Student: The target is the mitochondrial ubiquinone biosynthesis protein COQ4 homolog from flowering plants, possibly one domain of it: MVGGGRIKLKTWQQAAVALGSAVGALLDPRRADLIAALGETTGKPAFERVLQRMKTSPEGRAVLLERPRVIFANVGHAWDLPENTFGAAYARFMGSRNFSPDDRPPVRFMDTDELAYVAMRAREVHDFWHTLFDLPTNLIGESALKVIEFRQMYLPMCMMSVIGGTTRFSEKQRKLFYQHYFPWAVRAGTQCTDLMCVYYEQHFHEDLEDVRRKLGIVPVPPVP

The starting design is a 63-residue minibinder: SEDEELLSLFMLVDKFASVALKTPNSGKTMKRAKKLMIKYSNDGDQEARKELVELMEDFIKKN

This is the structural model for those sequences.
């Protein structure tokens, strides 16, 4: 059958599936669609805590009330903003990778419309966090961002996704991640404000460095 | 020190996963580890964290 001339990834690779996903796809931090879906089924208490924090924040309440969606119809104007702005930086991040904000899978497994919105918002702000922290979308960059997401939301799938990334690292990538990205990511995720309580769309016109400063964001330092 | 504890935990889970991928019949242990990770993450359950660390360390020692 399939897997003849292939590597023998039988029982123990199937056992890695018990960590929340099939070996490969579900633990790959680059597969945000799969991680998001699994996050709905394992992370409901964490999203409930996020919801409560948003309710106690004036800016967070505004997000919950107005329910902005990060879709091109709503954020496309960022492409026309001055070069120094947060909105323009977001547009450059999306454009240089040929990403569309409209390409996100739906939320399917939340109990209430309110929790479903919080889960969708968490998916939608992910690219804002890439922009603000200056993280690439490669395996290391996605893994580092999941560390920040874990510190912010304590979602079980963020922890599992980090491990999915690290088990796929080369020895060089593993050394770089644990010596450079991971310590910074933990500190950065701890030091910044509650990033789920931010109405990012209202800050698009602001200078990027001013937004970073306001939110307590320390972007990833250059690799020596 | 919370940062150092988190780093140590992630490195331990990484080593555990690497050993488990190479170990036949590790599914029961992996399933238990998954449940403990979820309890720790969702509930802040420090007893679940301690049990997870012990489970993973014991498994690594045996394999």
């Amino acid at each position: 059958m399939v897997g003849g001339g292939r590597i023998k990834l039988k029982t123990w690779q199937q056992a890695a599936v018990a960590l929340g996903s099939a070996v490969g796809a579900l633990l790959d931090p680059r597969r945000a669609d799969l991680i998001a879906a699994l996050g709905e089924t394992t992370g409901k208490p964490a999203f409930e805590r996020v919801l409560q924090r948003m309710k106690t924040s004036p800016e967070g309440r505004a997000v919950l009330l107005e329910r902005p969606r990060v879709i091109f119809a709503n954020v496309g104007h960022a492409w026309d903003l001055p070069e120094n702005t947060f909105g323009a930086a977001y547009a450059r991040f999306m454009g240089s990778r040929n990403f569309s904000p409209d390409d996100r899978p739906p939320v399917r497994f939340m109990d209430t419309d309110e929790l479903a919105y919080v889960a969708m918002r968490a998916r939608e702000v992910h690219d804002f966090w890439h922009t603000l922290f200056d993280l690439p979308t490669n395996l290391i960059g996605e893994s580092a961002l999941k560390v920040i997401e874990f510190r912010q939301m304590y979602l079980p799938m963020c922890m599992m996704s980090v491990i999915g990334g690290t088990t796929r690292f080369s020895e060089k990538q593993r050394k770089l991640f644990y010596q450079h990205y991971f310590p910074w990511a933990v500190r950065a995720g701890t030091q910044c404000t509650d990033l789920m309580c931010v109405y990012y769309e209202q800050h698009f016109h602001e200078d990027l460095e001013d937004v970073r400063r306001k939110l307590g964001i320390v972007p990833v330092p250059p690799v020596p | 020190s919370e940062d150092e504890e988190l780093l140590s935990l992630f490195m331990l889970v990484d080593k555990f996963a690497s050993v488990a991928l190479k170990t036949p019949n590790s599914g029961k242990t992996m399933k238990r580890a998954k449940k403990l990770m979820i309890k720790y993450s969702n509930d802040g359950d420090q007893e679940a964290r301690k049990e997870l660390v012990e489970l993973m360390e014991d498994f690594i020692k045996k394999n």

What is the site like?

Tutor: It is mostly helical. Hydrophobic target residues such as L19, F150, P156, M159, M160 and F182 lie alongside Y154, Y178, R151 and R174. All structures and binding outcomes here are computed rather than measured.

Student: Does S to V at position 41 make the binder less effective?

Tutor: No, it is predicted to be far more effective, and becomes the running best. The start has no reliable placement, whereas V41, in the binder's second helix, rests against target F150, Y154 and P156. A nonpolar side chain probably suits these rings better than a hydroxyl.

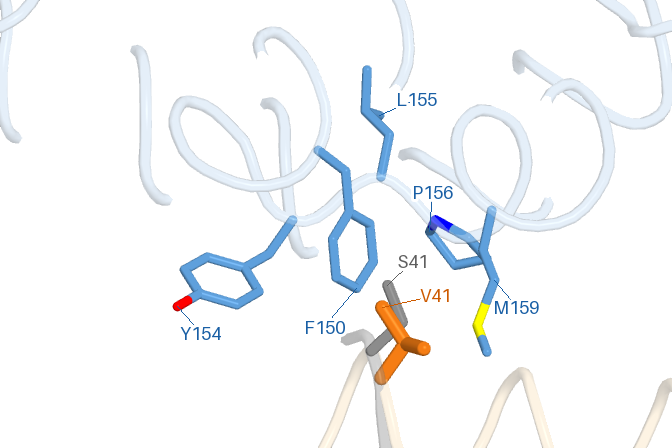
S to V at position 41 near target F150, Y154 and P156, with the old side chain gray, the new orange and target residues blue. Each close-up shows one of several predicted models, with close polar atoms joined by dashes; the description keeps to bonds found in a majority of the models.

Student: How's binding affected by E to L at position 2 with L to F at position 7?

Tutor: Negatively, in the prediction, so neither is kept. In the first helix, binder position 2 loses its salt bridge to target R151, while F7 meets target Y178 and F182 as leucine does. Binder L9 also loses target M159. Either mutation could be responsible.

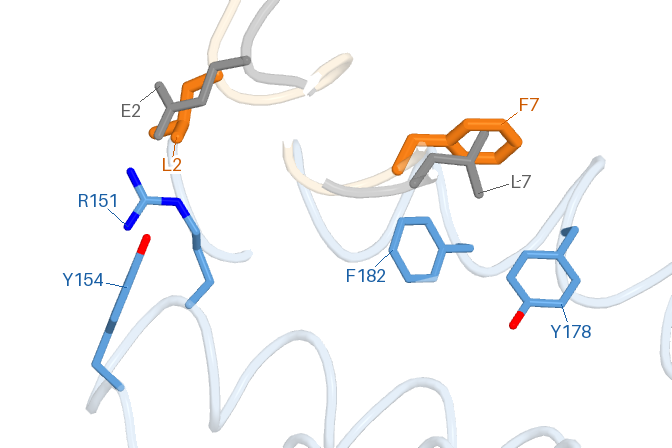
E to L at position 2 and L to F at position 7, near target R151, Y178 and F182.

Student: Is the variant with L to G at position 7 stronger or weaker than the running best?

Tutor: Far weaker, as modelled, with no dependable placement. Glycine removes the side chain lying against target Y178 and F182, and may also loosen the helix.

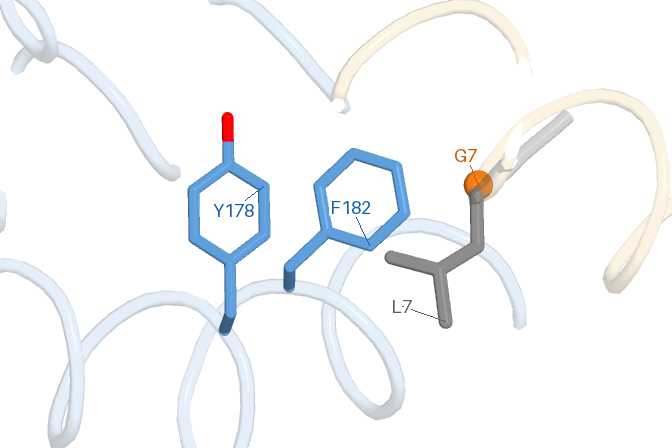
L to G at position 7, near target Y178 and F182.

Student: Does N to V at position 42 render the binder less effective?

Tutor: Yes, far less, by prediction. Binder N42 hydrogen-bonds to the backbone of target T42, touches P45 and P156, and bonds through its own backbone to R49. The valine variant cannot be placed reliably, suggesting that asparagine's shape and polarity matter together.

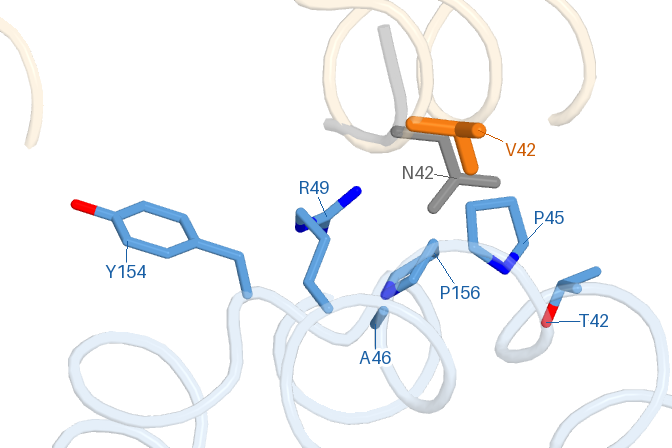
N to V at position 42, overlaid on the earlier pose, near target T42, P45 and R49.

Student: How's binding affected by V to F at position 13?

Tutor: Positively, by prediction, and the mutation carries forward. Valine reaches only target I163, while the larger ring also reaches M159, plausibly covering more hydrophobic surface. Binder M37 gains target P156, though binder L9 loses M159.

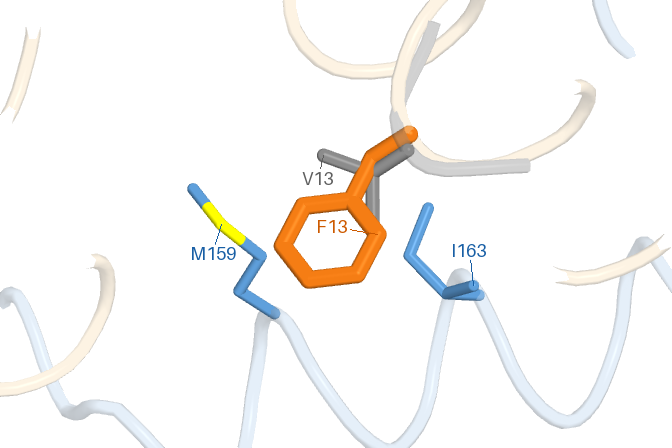
V to F at position 13, near target M159 and I163.

Student: With D to E at position 3 and L to S at position 6, is the binder stronger or weaker?

Tutor: Far weaker, as computed. Both original residues lean on target V186, and the variant has no clear binding position. Losing leucine's hydrophobic bulk is a plausible cause, but it isn't isolated.

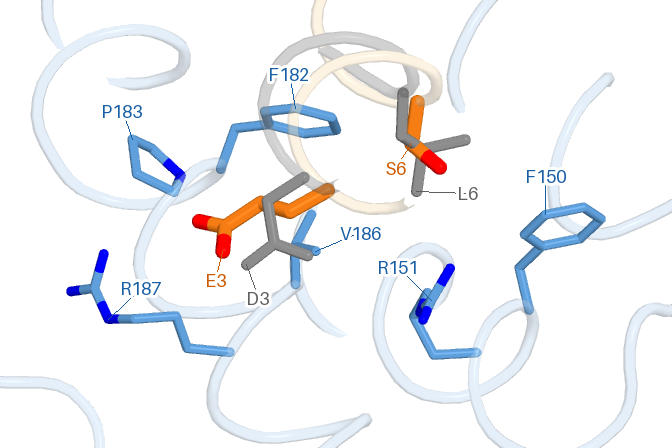
D to E at position 3 and L to S at position 6, near target F150 and V186.

Student: Does S to Q at position 18 make it less effective?

Tutor: No; it is predicted to be about equally effective, so serine stays. Serine grazes target T167 and R174, and glutamine settles against T167 without evident benefit.

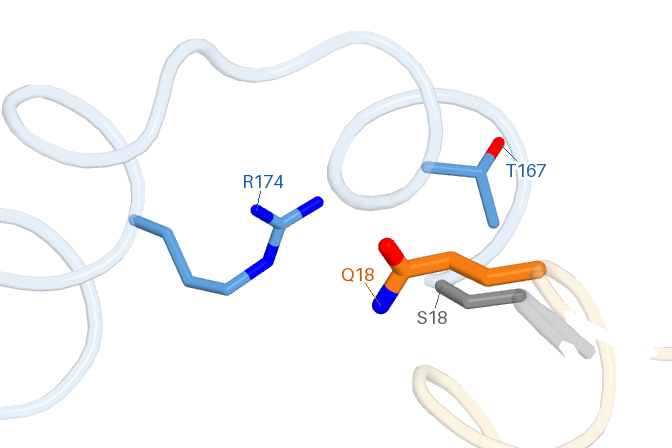
S to Q at position 18, near target T167 and R174.

Student: How's binding affected by M to Q at position 11?

Tutor: It isn't, really, in the prediction, and methionine remains. These similarly long side chains both lie against target Y178.

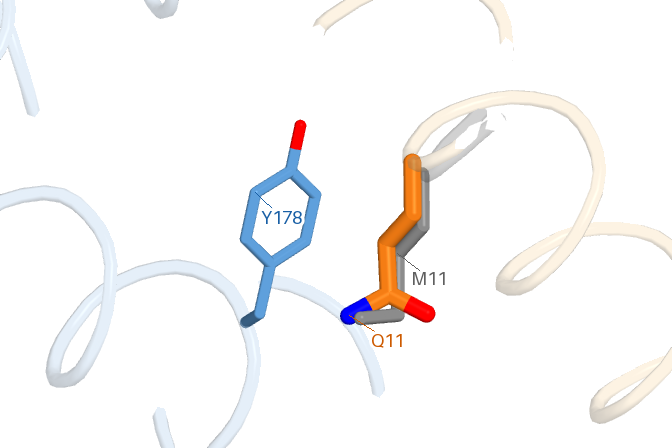
M to Q at position 11, near target Y178.

Student: Is the variant with S to R at position 18 and K to I at position 34 stronger or weaker?

Tutor: Stronger, as modelled, and both join the running best. Binder R18 lies along target T167 and R174, despite the nearby like charge. I34 keeps lysine's contact with target M160 and adds L19 and A22, a nonpolar patch that should suit it. Binder M30 and K35 also gain target L26 and L19, respectively. The credit belongs to the pair.

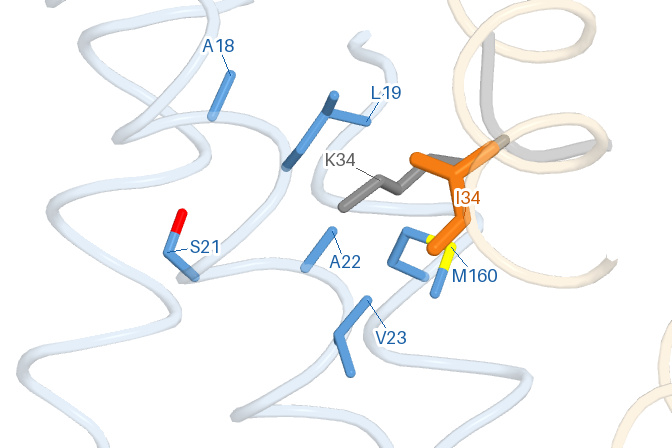
K to I at position 34, near target L19, A22 and M160.

Student: Does L to S at position 21 make the binder less effective?

Tutor: No; predicted binding is about equal, and leucine stays. It only brushes target L27 and T167, so little seems lost when serine makes no lasting contact, even though binder F13 slips off target M159.

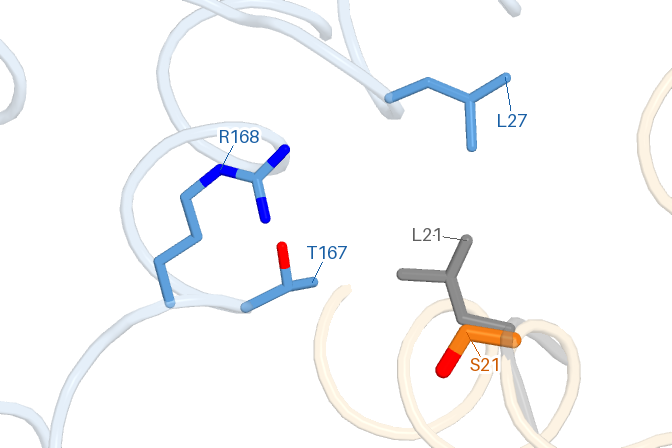
L to S at position 21, near target L27 and T167.

Student: How's binding affected by L to V at position 6 with R to K at position 18?

Tutor: Negatively, as computed. Binder V6 gives up target F150 and merely skims R151. Binder K18 keeps target T167 but no longer rests on R174, while staying near its charge. Binder L7 and D14 lose packing against target Y178 and T166, respectively, though binder D3 gains a salt bridge to R151. The shorter side chains may together loosen the first helix's fit.

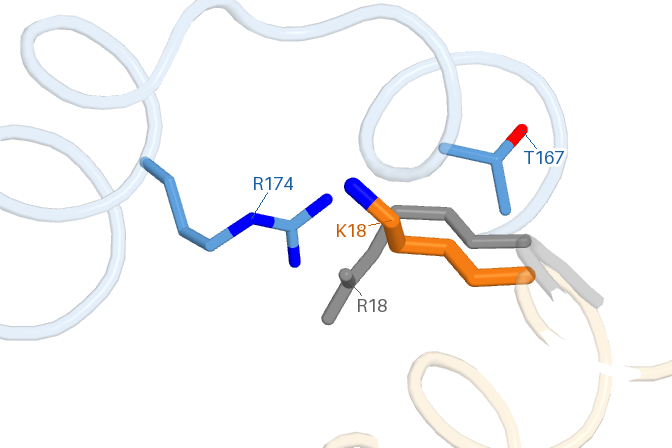
R to K at position 18, near target T167 and R174.

Student: With F to R at position 13 and M to V at position 37, is it stronger or weaker?

Tutor: Weaker, by prediction. Binder R13 touches target M159 and hydrogen-bonds to its backbone, but loses I163. Binder V37 retains target P156, M159 and M160, while several other contacts rearrange. A charge on this hydrophobic patch may be costly, although the smaller valine could also contribute.

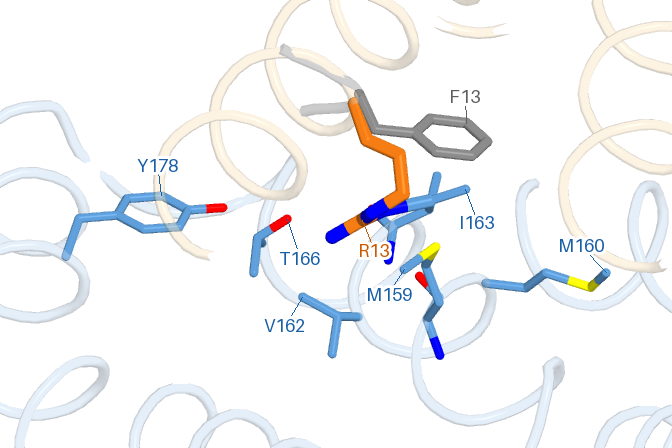
F to R at position 13, near target M159 and I163.

Student: Does E to K at position 2 with D to E at position 3 render it less effective?

Tutor: No; about equally effective, as modelled, so neither is adopted. Binder E2 has no persistent contact in the running best, and K2 only grazes target R151 and Y154. Binder E3 keeps target V186, adding P183 and a salt bridge to R187, while binder L6 shifts from target F150 to F182 and V186. The new contacts bring no clear gain.

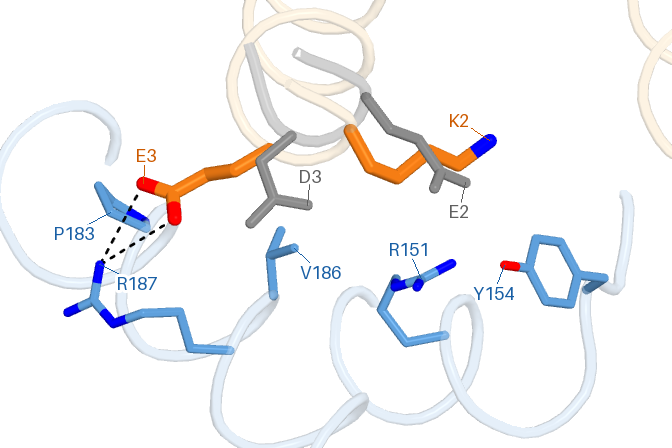
E to K at position 2 and D to E at position 3, near target R151, V186 and R187.

Student: How's binding affected by M to Q at position 11 on the current running best?

Tutor: Again it hardly is, by prediction, and methionine stays. Both residues meet target Y178, a contact that apparently tolerates a polar amide.

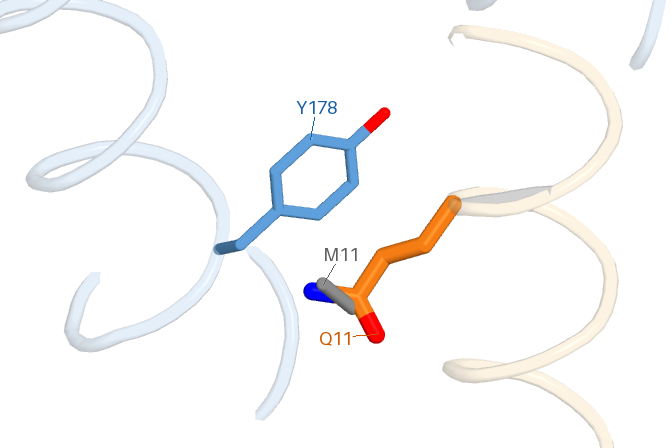
M to Q at position 11, beside target Y178.

Student: Is the variant with K to L at position 31 stronger or weaker?

Tutor: Neither; it is predicted to be about on par, and lysine remains. Both scarcely reach target L19 and V23, so leucine probably has little to bury.

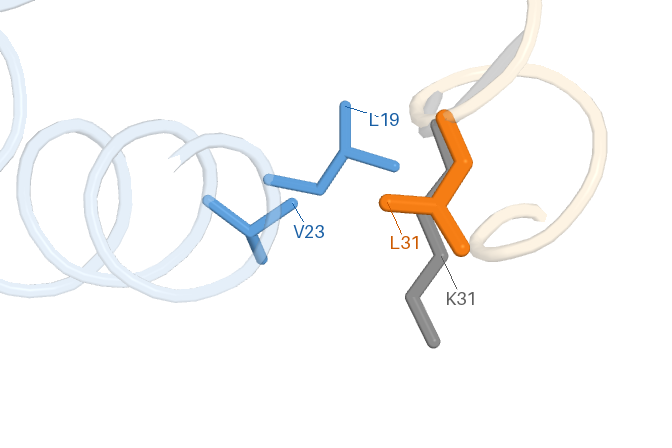
K to L at position 31, near target L19 and V23.

Student: Does L to K at position 21 make the binder less effective?

Tutor: No; computed binding is about the same, so it isn't kept. Where leucine makes glancing contact, lysine lies against target L27 and hydrogen-bonds to T167 and the L26 backbone. Binder M30 loses target L26, possibly offsetting those gains.

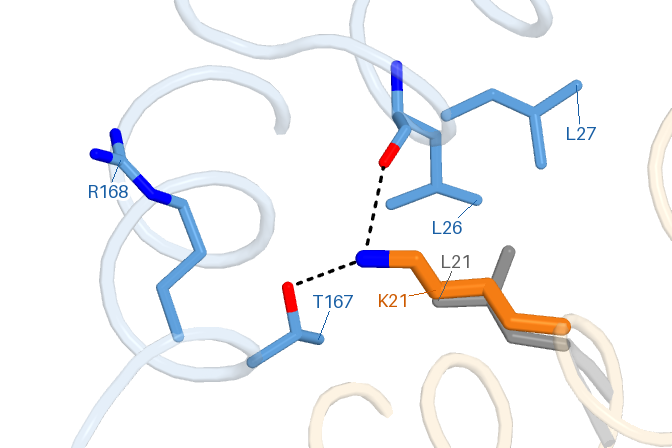
L to K at position 21, near target L26, L27 and T167.

Student: How's binding affected by E to W at position 2 with N to W at position 42?

Tutor: Very negatively, in the prediction. Binder W2 gains target R151 and Y154. Binder W42 keeps the hydrogen bond to target T42 and rests on T42 and P45, but loses P156. Its bulk may fit poorly, though the contacts don't explain so large a drop or separate the mutations.

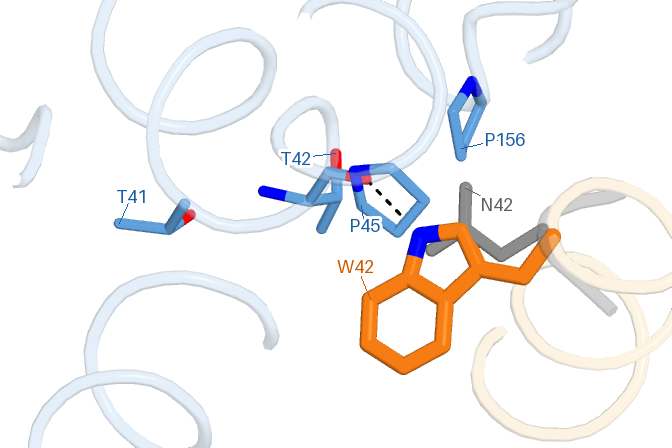
N to W at position 42, near target T42, P45 and P156.

Student: Is the variant with F to D at position 10 stronger or weaker?

Tutor: Far weaker, as modelled, and without a trustworthy placement. Binder F10 nestles among target F150, M159, V162 and F182. Aspartate likely leaves that space unfilled and puts a charge in oily surroundings.

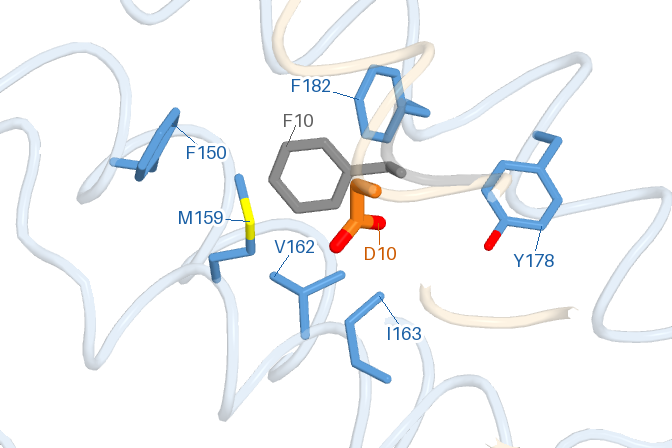
F to D at position 10, overlaid on the earlier pose, near target F150, M159, V162 and F182.

Student: Which design is best overall?

Tutor: The one combining S to V at position 41, V to F at position 13, S to R at position 18 and K to I at position 34: SEDEELLSLFMLFDKFARVALKTPNSGKTMKRAIKLMIKYVNDGDQEARKELVELMEDFIKKN

Its predicted binding is far better than the start's, with a confidently modelled interface.

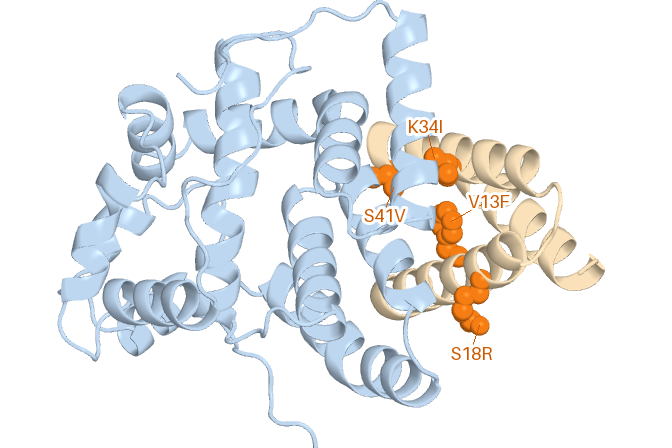
The final complex, with the target pale blue, the binder pale orange and side chains differing from the start as orange spheres.

Student: What does this target want from a binder?

Tutor: The predictions favor a hydrophobic face spanning two helices. On the binder's first, that means leucines at 6 and 7, an aromatic F10 among target F150, M159 and F182, and F13 over target M159 and I163. On the second, it means a compact nonpolar V41 against target F150, Y154 and P156, with M37 and I38 alongside. Binder I34 and R18 are favored as a pair.

Polar contacts border that face. Binder N42 bonds to the target backbone, and binder D14 engages target T166, R174 and Y178, though no variant tests it. Binder positions 11, 21 and 31 tolerate the substitutions tried, and extra hydrogen bonds or salt bridges need not help. The predictions argue against glycine at 7, aspartate at 10, serine at 41 and replacing N42, and, less certainly, against shrinking L6 or putting a charge at 13.